Biochemist: The target is autophagy-related protein 27 (ATG27) from Vanderwaltozyma polyspora: LKCANNRVLRKYHIDKHSAKKSVARDTPPSKTTEKWYVNPCEEHPADDIYDGCDKSDDICGIVMVDLPVFNKDPFVIKRIEATDMASFTATEESNALVLRYTGISWGQNMVAANIRYFCDKNSNEDEITSSIWANNDISIIIKGPSGCKK

The starting antibody Fv is: VH: QVQLVQSGAEVKKPGSSVKVSCKASGYTFTRYWMNWVRQAPGQGLEWIGQIWPGDSDTRYNAKFQGRVTITVDKSTTTAYMELSSLRSEDTAVYFCARLEVEGATEAFDIWGQGTTVTVSS VL: DIQMTQSPSSLSASVGDRVTITCKASQSIQSQLNWYQQKPGKAPKFLIYKASSLQSGVPDRFSGSGSGTDFTLTISSLQPEDFATYFCQQYYGYPYTFGQGTKLEIK

Co-folded model of the target and the binder:
Amino acid sequence: LKCANNRVLRKYHIDKHSAKKSVARDTPPSKTTEKWYVNPCEEHPADDIYDGCDKSDDICGIVMVDLPVFNKDPFVIKRIEATDMASFTATEESNALVLRYTGISWGQNMVAANIRYFCDKNSNEDEITSSIWANNDISIIIKGPSGCKK
Amino acid sequence: QVQLVQSGAEVKKPGSSVKVSCKASGYTFTRYWMNWVRQAPGQGLEWIGQIWPGDSDTRYNAKFQGRVTITVDKSTTTAYMELSSLRSEDTAVYFCARLEVEGATEAFDIWGQGTTVTVSS
Amino acid sequence: DIQMTQSPSSLSASVGDRVTITCKASQSIQSQLNWYQQKPGKAPKFLIYKASSLQSGVPDRFSGSGSGTDFTLTISSLQPEDFATYFCQQYYGYPYTFGQGTKLEIK
Repeated sequence: LKCANNRVLRKYHIDKHSAKKSVARDTPPSKTTEKWYVNPCEEHPADDIYDGCDKSDDICGIVMVDLPVFNKDPFVIKRIEATDMASFTATEESNALVLRYTGISWGQNMVAANIRYFCDKNSNEDEITSSIWANNDISIIIKGPSGCKK
Repeated sequence: QVQLVQSGAEVKKPGSSVKVSCKASGYTFTRYWMNWVRQAPGQGLEWIGQIWPGDSDTRYNAKFQGRVTITVDKSTTTAYMELSSLRSEDTAVYFCARLEVEGATEAFDIWGQGTTVTVSS
Repeated sequence: DIQMTQSPSSLSASVGDRVTITCKASQSIQSQLNWYQQKPGKAPKFLIYKASSLQSGVPDRFSGSGSGTDFTLTISSLQPEDFATYFCQQYYGYPYTFGQGTKLEIK
């Protein structure tokens, strides 16, 4: 009941949803694919999560590089995971429900994740609309029902 | 000092009702779930339900739905549990307990002393 | 309802012994499990959350482990004050449910 009883989250639909997204970018001579899975409440894991992510992850991010001109298989260059072991807080900002995870290991670095949920009453599903690295943090924007108060 | 102080023991007849009180002090009453848990003699613990005192959001174990009512009085920082249509199997010690929900913790961290309810003819 | 089954129902041990108590869930509860200690005539005392994290003020001779369906509470060297009944409790789903208890007695 990780989210259902939380002092902030109990008022939101967040416990009923997860979100995933894959974004490809051309980074010549390579192609980079960034995959995200966000399921902070663990109640509704996606059926089809990415290889290298765990259903118990609150956040899983995978960055892969493909070098087709060198005839190499794609390989992972970044992996971050946040679970219940990471420090986590939920707050309300103007227009957004914000989850912040700290203490996430990434290689030799420690990073934070900020997940911002904006309400979209016209959608039945959460959609990841942005994933941006800034100041050693990952910021993810989600639009959908999870950001809407009950 | 955080504490929960419950009302005294009750002896009831089958078919009657009992209302147990739980006075909270030493913390912000409206920011924690208040729960009720019972323990029959020689038995384990059984969760009855919970209330969020700030807005009276109330959730019950389906086993007790229809017989239990949990309420609060914010002005006296007191929670109440009323159990109706009492049977002999309702004989138990009834505890109130605060649910801590900060960070990774979700646990009954503060308990009342218990209220013994005896249902007998 | 998620059923929590403890084993053994009781055990006898001596001061200084290492003891283990197990708790099994009827379905995966991930790591959403607490442990409590209860002495006769008293309310339960919270010991461990999230299967393995000790509450502040709990002696480090207590430890918890497990995930999914199988969980263990270990006391590495029993002290006289540790003789009590121990309960596990899941918070993965409503209703919250408790194990039936394990009574730890002095030999």

Structural biologist: All structures and binding effects here are computed predictions, not measurements.

Biochemist: Take H: and L: as the antibody's heavy and light chains, each numbered sequentially, with target residues unprefixed. Should I expect Y to I at position L:92, with G to N at L:93, to boost binding?

Structural biologist: No, expect about the same binding. L:I92 keeps the tyrosine's backbone hydrogen bond to target L1, which needs no particular side chain. L:N93 only grazes L1 and E43.

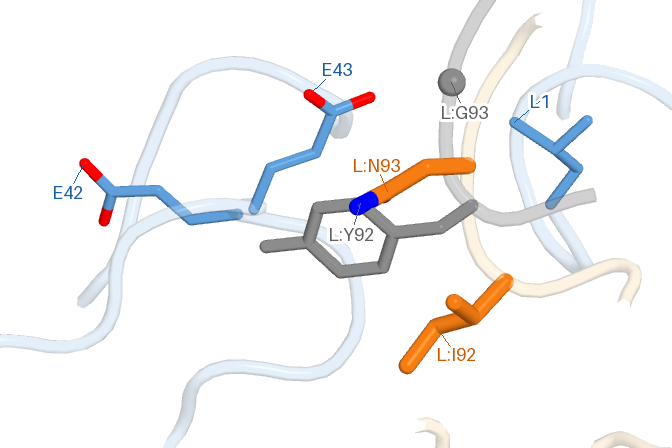
Y to I at L:92 and G to N at L:93 near L1, E42 and E43, with old side chains gray, new ones orange and target residues blue. In every panel, a dashed line is a polar contact in that particular model; some don't hold up in repeat predictions, and the text doesn't count them.

Biochemist: Does R to Q at position H:31, with G to N at L:93, make the starting binder less effective?

Structural biologist: No, it is predicted to be about equally effective. Glutamine removes a positive charge beside R7 and keeps the backbone hydrogen bond, but offers no opposite charge. L:93 stays peripheral.

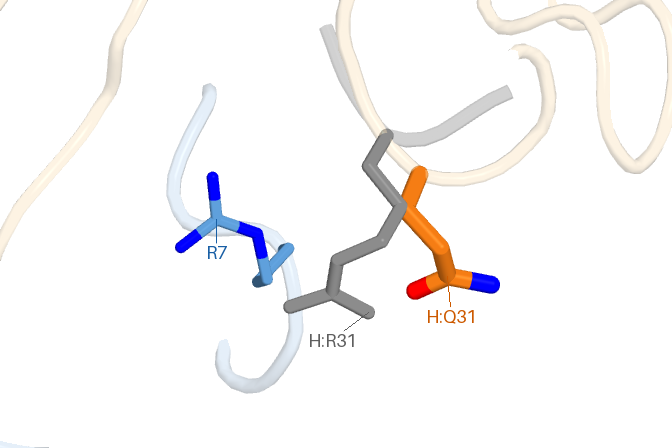
R to Q at H:31, with target R7.

Biochemist: Which way does binding move with G to M at position H:103 and Y to F at L:92?

Structural biologist: Neither way appreciably, in the prediction. H:G103 skims F88, and methionine finds no stable partner. L:F92 loses the backbone bond to target L1 while L:Q32 gains a bond there, perhaps compensating.

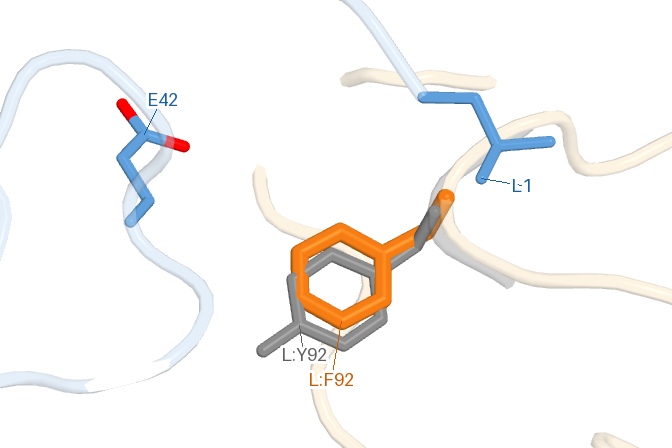
Y to F at L:92, with target L1 and E42.

Biochemist: Does Q to Y at position L:32, with G to S at L:93, strengthen or weaken the complex?

Structural biologist: It strengthens the modelled complex, and this variant becomes the current lead. L:Q32 hardly reaches E42 or D84, whereas the longer tyrosine hydrogen-bonds to D84. L:S93 only brushes target L1, so tyrosine seems the likelier contributor, though neither substitution is isolated.

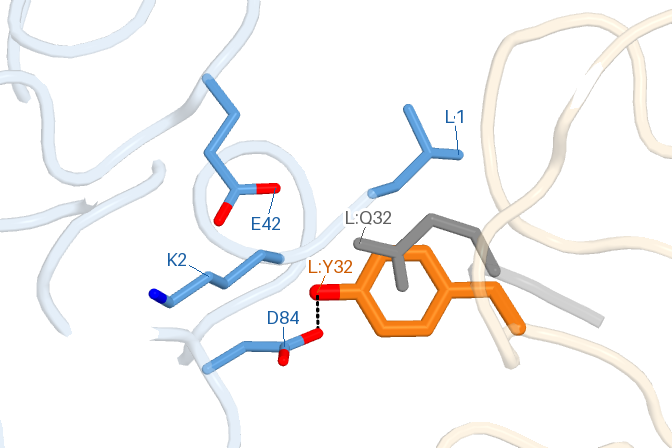
Q to Y at L:32, with target L1, K2, E42 and D84.

Biochemist: Should I expect a boost from Y to Q at position L:32 with K to D at L:50?

Structural biologist: No, expect a steep decline. The tyrosine that bonds to D84 is gone, and a carboxylate replaces a lysine near that acidic residue. Repulsion is plausible, but no reliable binding arrangement emerges to show it.

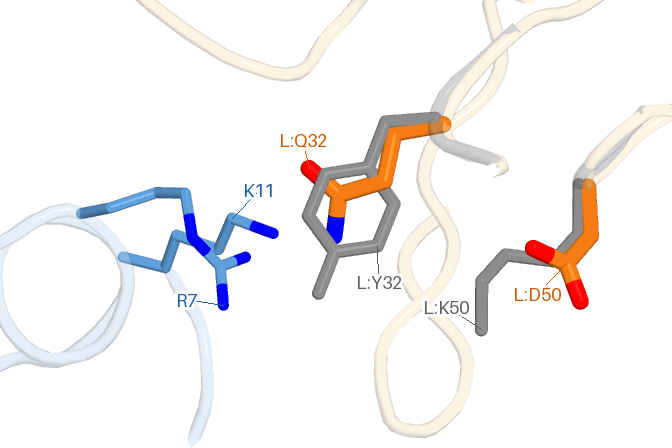
Y to Q at L:32 and K to D at L:50, with target R7 and K11 and the old binder overlaid on the new pose.

Biochemist: Does Y to Q at position L:32, with S to I at L:93, make the binder less effective?

Structural biologist: Yes, far less effective by prediction. The tyrosine's bond to D84 goes again, and branched isoleucine may fit poorly where serine skirts target L1. The placement is too uncertain to apportion blame.

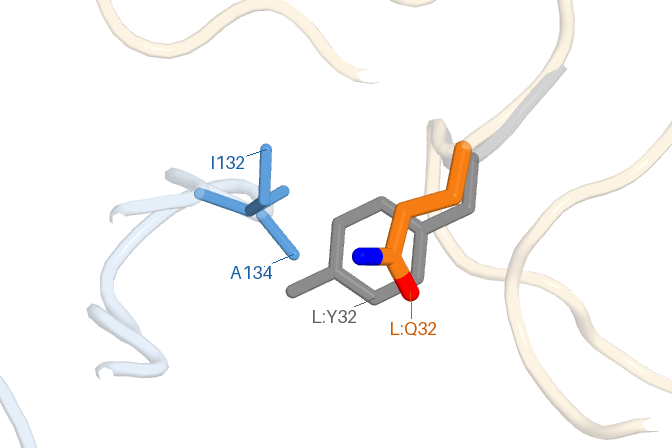
Y to Q at L:32, with target I132 and A134 and the old binder overlaid on the new pose.

Biochemist: Which direction does binding take with V to Y at position H:101 and E to K at H:106?

Structural biologist: Sharply downward, as computed. In the current lead, H:V101 rests against N5 and R7, while H:E106 contacts target L1 and hydrogen-bonds to N5. Extra bulk and reversed charge could disrupt that fit, but the new contacts cannot be trusted.

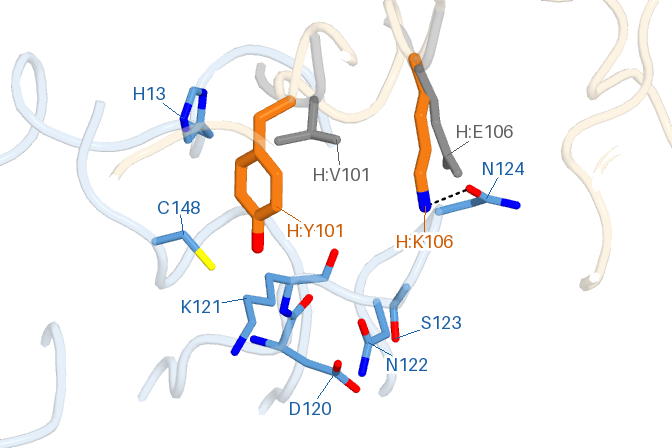
V to Y at H:101 and E to K at H:106, with target H13, D120 through N124 and C148 and the old binder overlaid on the new pose.

Biochemist: Does D to E at position H:55, with Y to Q at L:32, strengthen or weaken the complex?

Structural biologist: It greatly weakens the predicted complex, leaving no dependable geometry. H:D55 forms a salt bridge with R10, which a longer acid might misalign. Every trial removing L:Y32 fares badly, suggesting it matters, although each carries a second substitution.

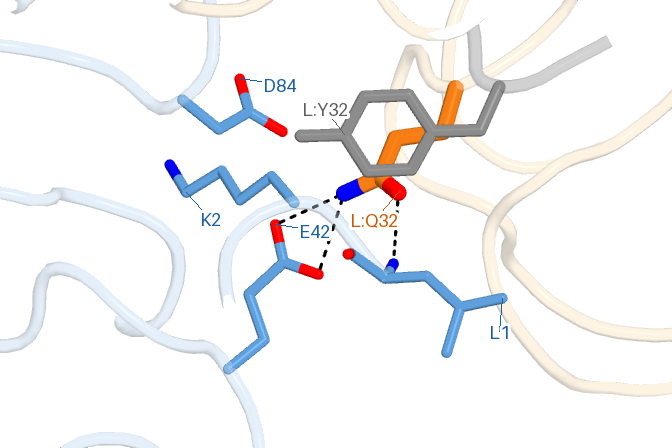
Y to Q at L:32, with target L1, K2, E42 and D84.

Biochemist: Should Q to R at position L:30, with K to R at L:50, boost binding?

Structural biologist: No, expect little change, so the current lead stays. L:R30 trades a hydrogen bond to E42 for salt bridges with E42 and D84. L:R50 bonds to the backbone of D84, M85 and A86, where lysine only grazes D84. Meanwhile H:E100 and H:V101 lose contact with R7, possibly offsetting those gains.

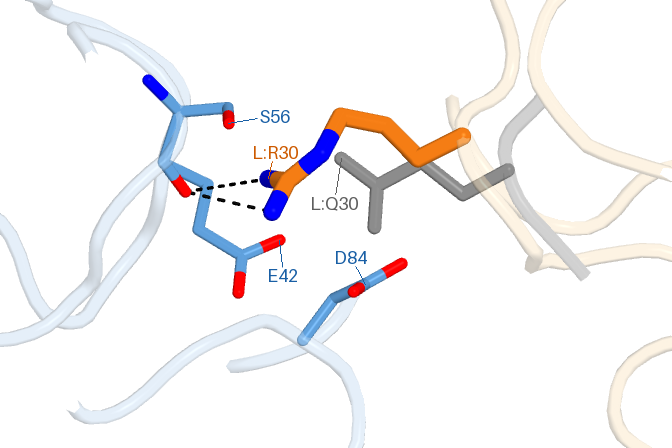
Q to R at L:30, with target E42, S56 and D84.

Biochemist: Does A to W at position H:104, with Q to R at L:30, make the binder less effective?

Structural biologist: No, it is predicted to be slightly more effective, and both substitutions join the current lead. Alanine has no lasting contact, whereas tryptophan lies against K2, C3, L9, D84, F88 and Y101 of the target and hydrogen-bonds to D58. L:R30 again bridges E42 and D84. H:E102 loses its salt bridge to R7, which may limit the gain.

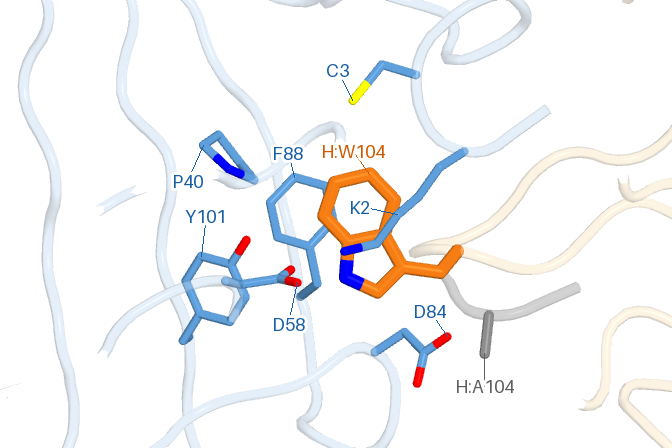
A to W at H:104, with target K2, C3, P40, D58, D84, F88 and Y101 and the old binder overlaid on the new pose.

Biochemist: Which way does binding go with R to Q at position L:30 alone?

Structural biologist: Downward, in the prediction, so arginine stays. Glutamine loses both salt bridges and scarcely reaches E42. Although L:K50 gains a salt bridge to D84, this acidic patch appears to favor a positive charge at L:30.

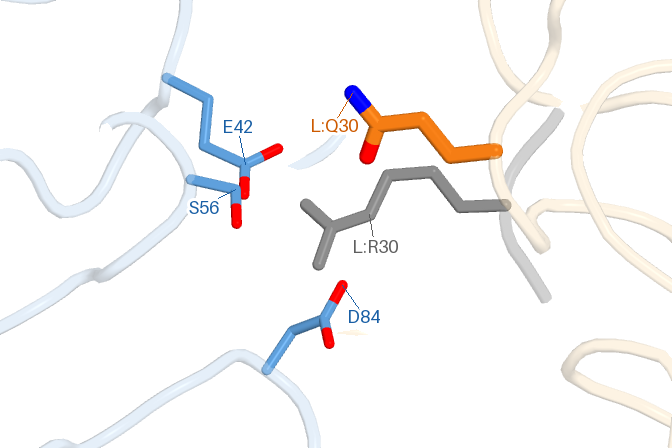
R to Q at L:30, with target E42, S56 and D84.

Biochemist: Does R to E at position H:31 strengthen or weaken the complex?

Structural biologist: It strengthens the computed complex and enters the current lead. H:R31 hydrogen-bonds to R7 through its backbone but puts like charges together; glutamate forms a salt bridge instead. Since the earlier glutamine variant changes little, attraction probably matters beyond simply relieving repulsion.

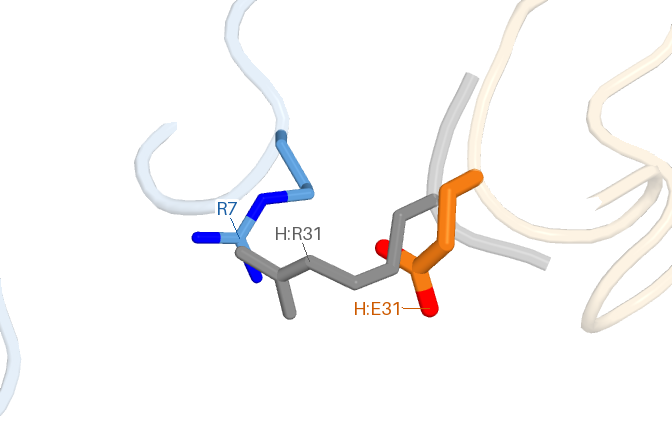
R to E at H:31, with target R7.

Biochemist: Should I expect Y to L at position L:94 to boost binding?

Structural biologist: No, expect a decline. Leucine still sits against target L1 but cannot make tyrosine's hydrogen bond to N5. Both ring and hydroxyl disappear, so this trial alone cannot say which matters.

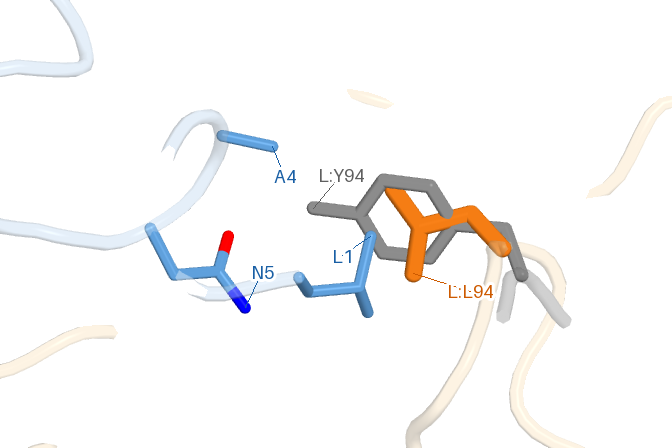
Y to L at L:94, with target L1, A4 and N5.

Biochemist: Does Y to F at position L:94 make the binder less effective?

Structural biologist: No, slightly more effective as modelled, and it is kept. Phenylalanine also retains contact with target L1 and loses the N5 bond. The hydroxyl therefore looks dispensable, while a flat aromatic ring probably fits better than branched leucine.

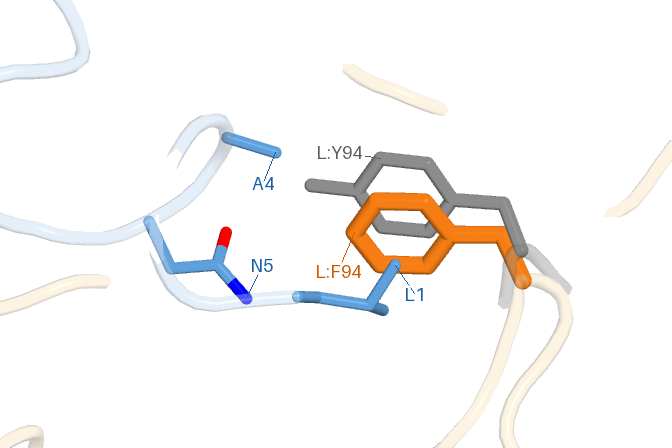
Y to F at L:94, with target L1, A4 and N5.

Biochemist: Which design is best overall?

Structural biologist: The one carrying H:E31, H:W104, L:R30, L:Y32, L:S93 and L:F94. It has a confidently modelled interface and is predicted to bind far better than the start: VH: QVQLVQSGAEVKKPGSSVKVSCKASGYTFTEYWMNWVRQAPGQGLEWIGQIWPGDSDTRYNAKFQGRVTITVDKSTTTAYMELSSLRSEDTAVYFCARLEVEGWTEAFDIWGQGTTVTVSS VL: DIQMTQSPSSLSASVGDRVTITCKASQSIRSYLNWYQQKPGKAPKFLIYKASSLQSGVPDRFSGSGSGTDFTLTISSLQPEDFATYFCQQYYSFPYTFGQGTKLEIK

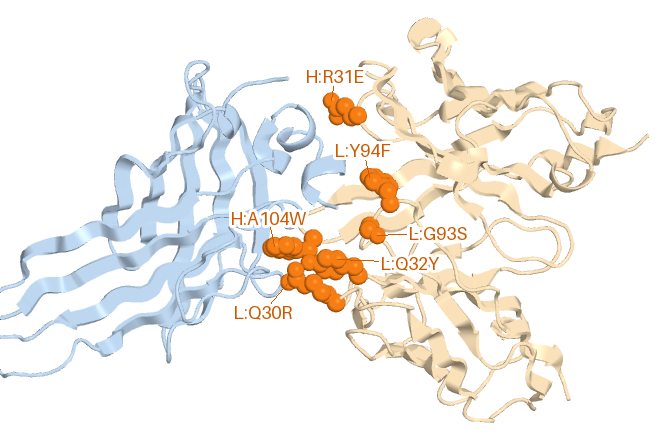
The final complex, with the target pale blue, the binder pale orange and side chains that differ from the start as orange spheres.

Biochemist: What does this target want from a binder?

Structural biologist: The predictions favor matching charges on two patches. Basic R7 and R10 suit acids at H:31, H:55 and H:57, with H:W33 and H:W52 alongside, although the H:E31 salt bridge is not evident in the final model. Acidic E42 and D84 suit arginine at L:30, supported by hydrogen bonds from L:Y32 and L:K50.

Around target L1 and N5, they favor aromatic rings at L:94 and L:96, aliphatic side chains at H:99 and H:101, and hydrogen-bonding H:E106. Tryptophan fits at H:104, against F88 and Y101, though its own benefit is unproven.

They argue against arginine at H:31, glutamine at L:30 and leucine at L:94. Paired substitutions also caution against losing L:Y32, placing an acid at L:50, or combining bulk at H:101 with positive charge at H:106.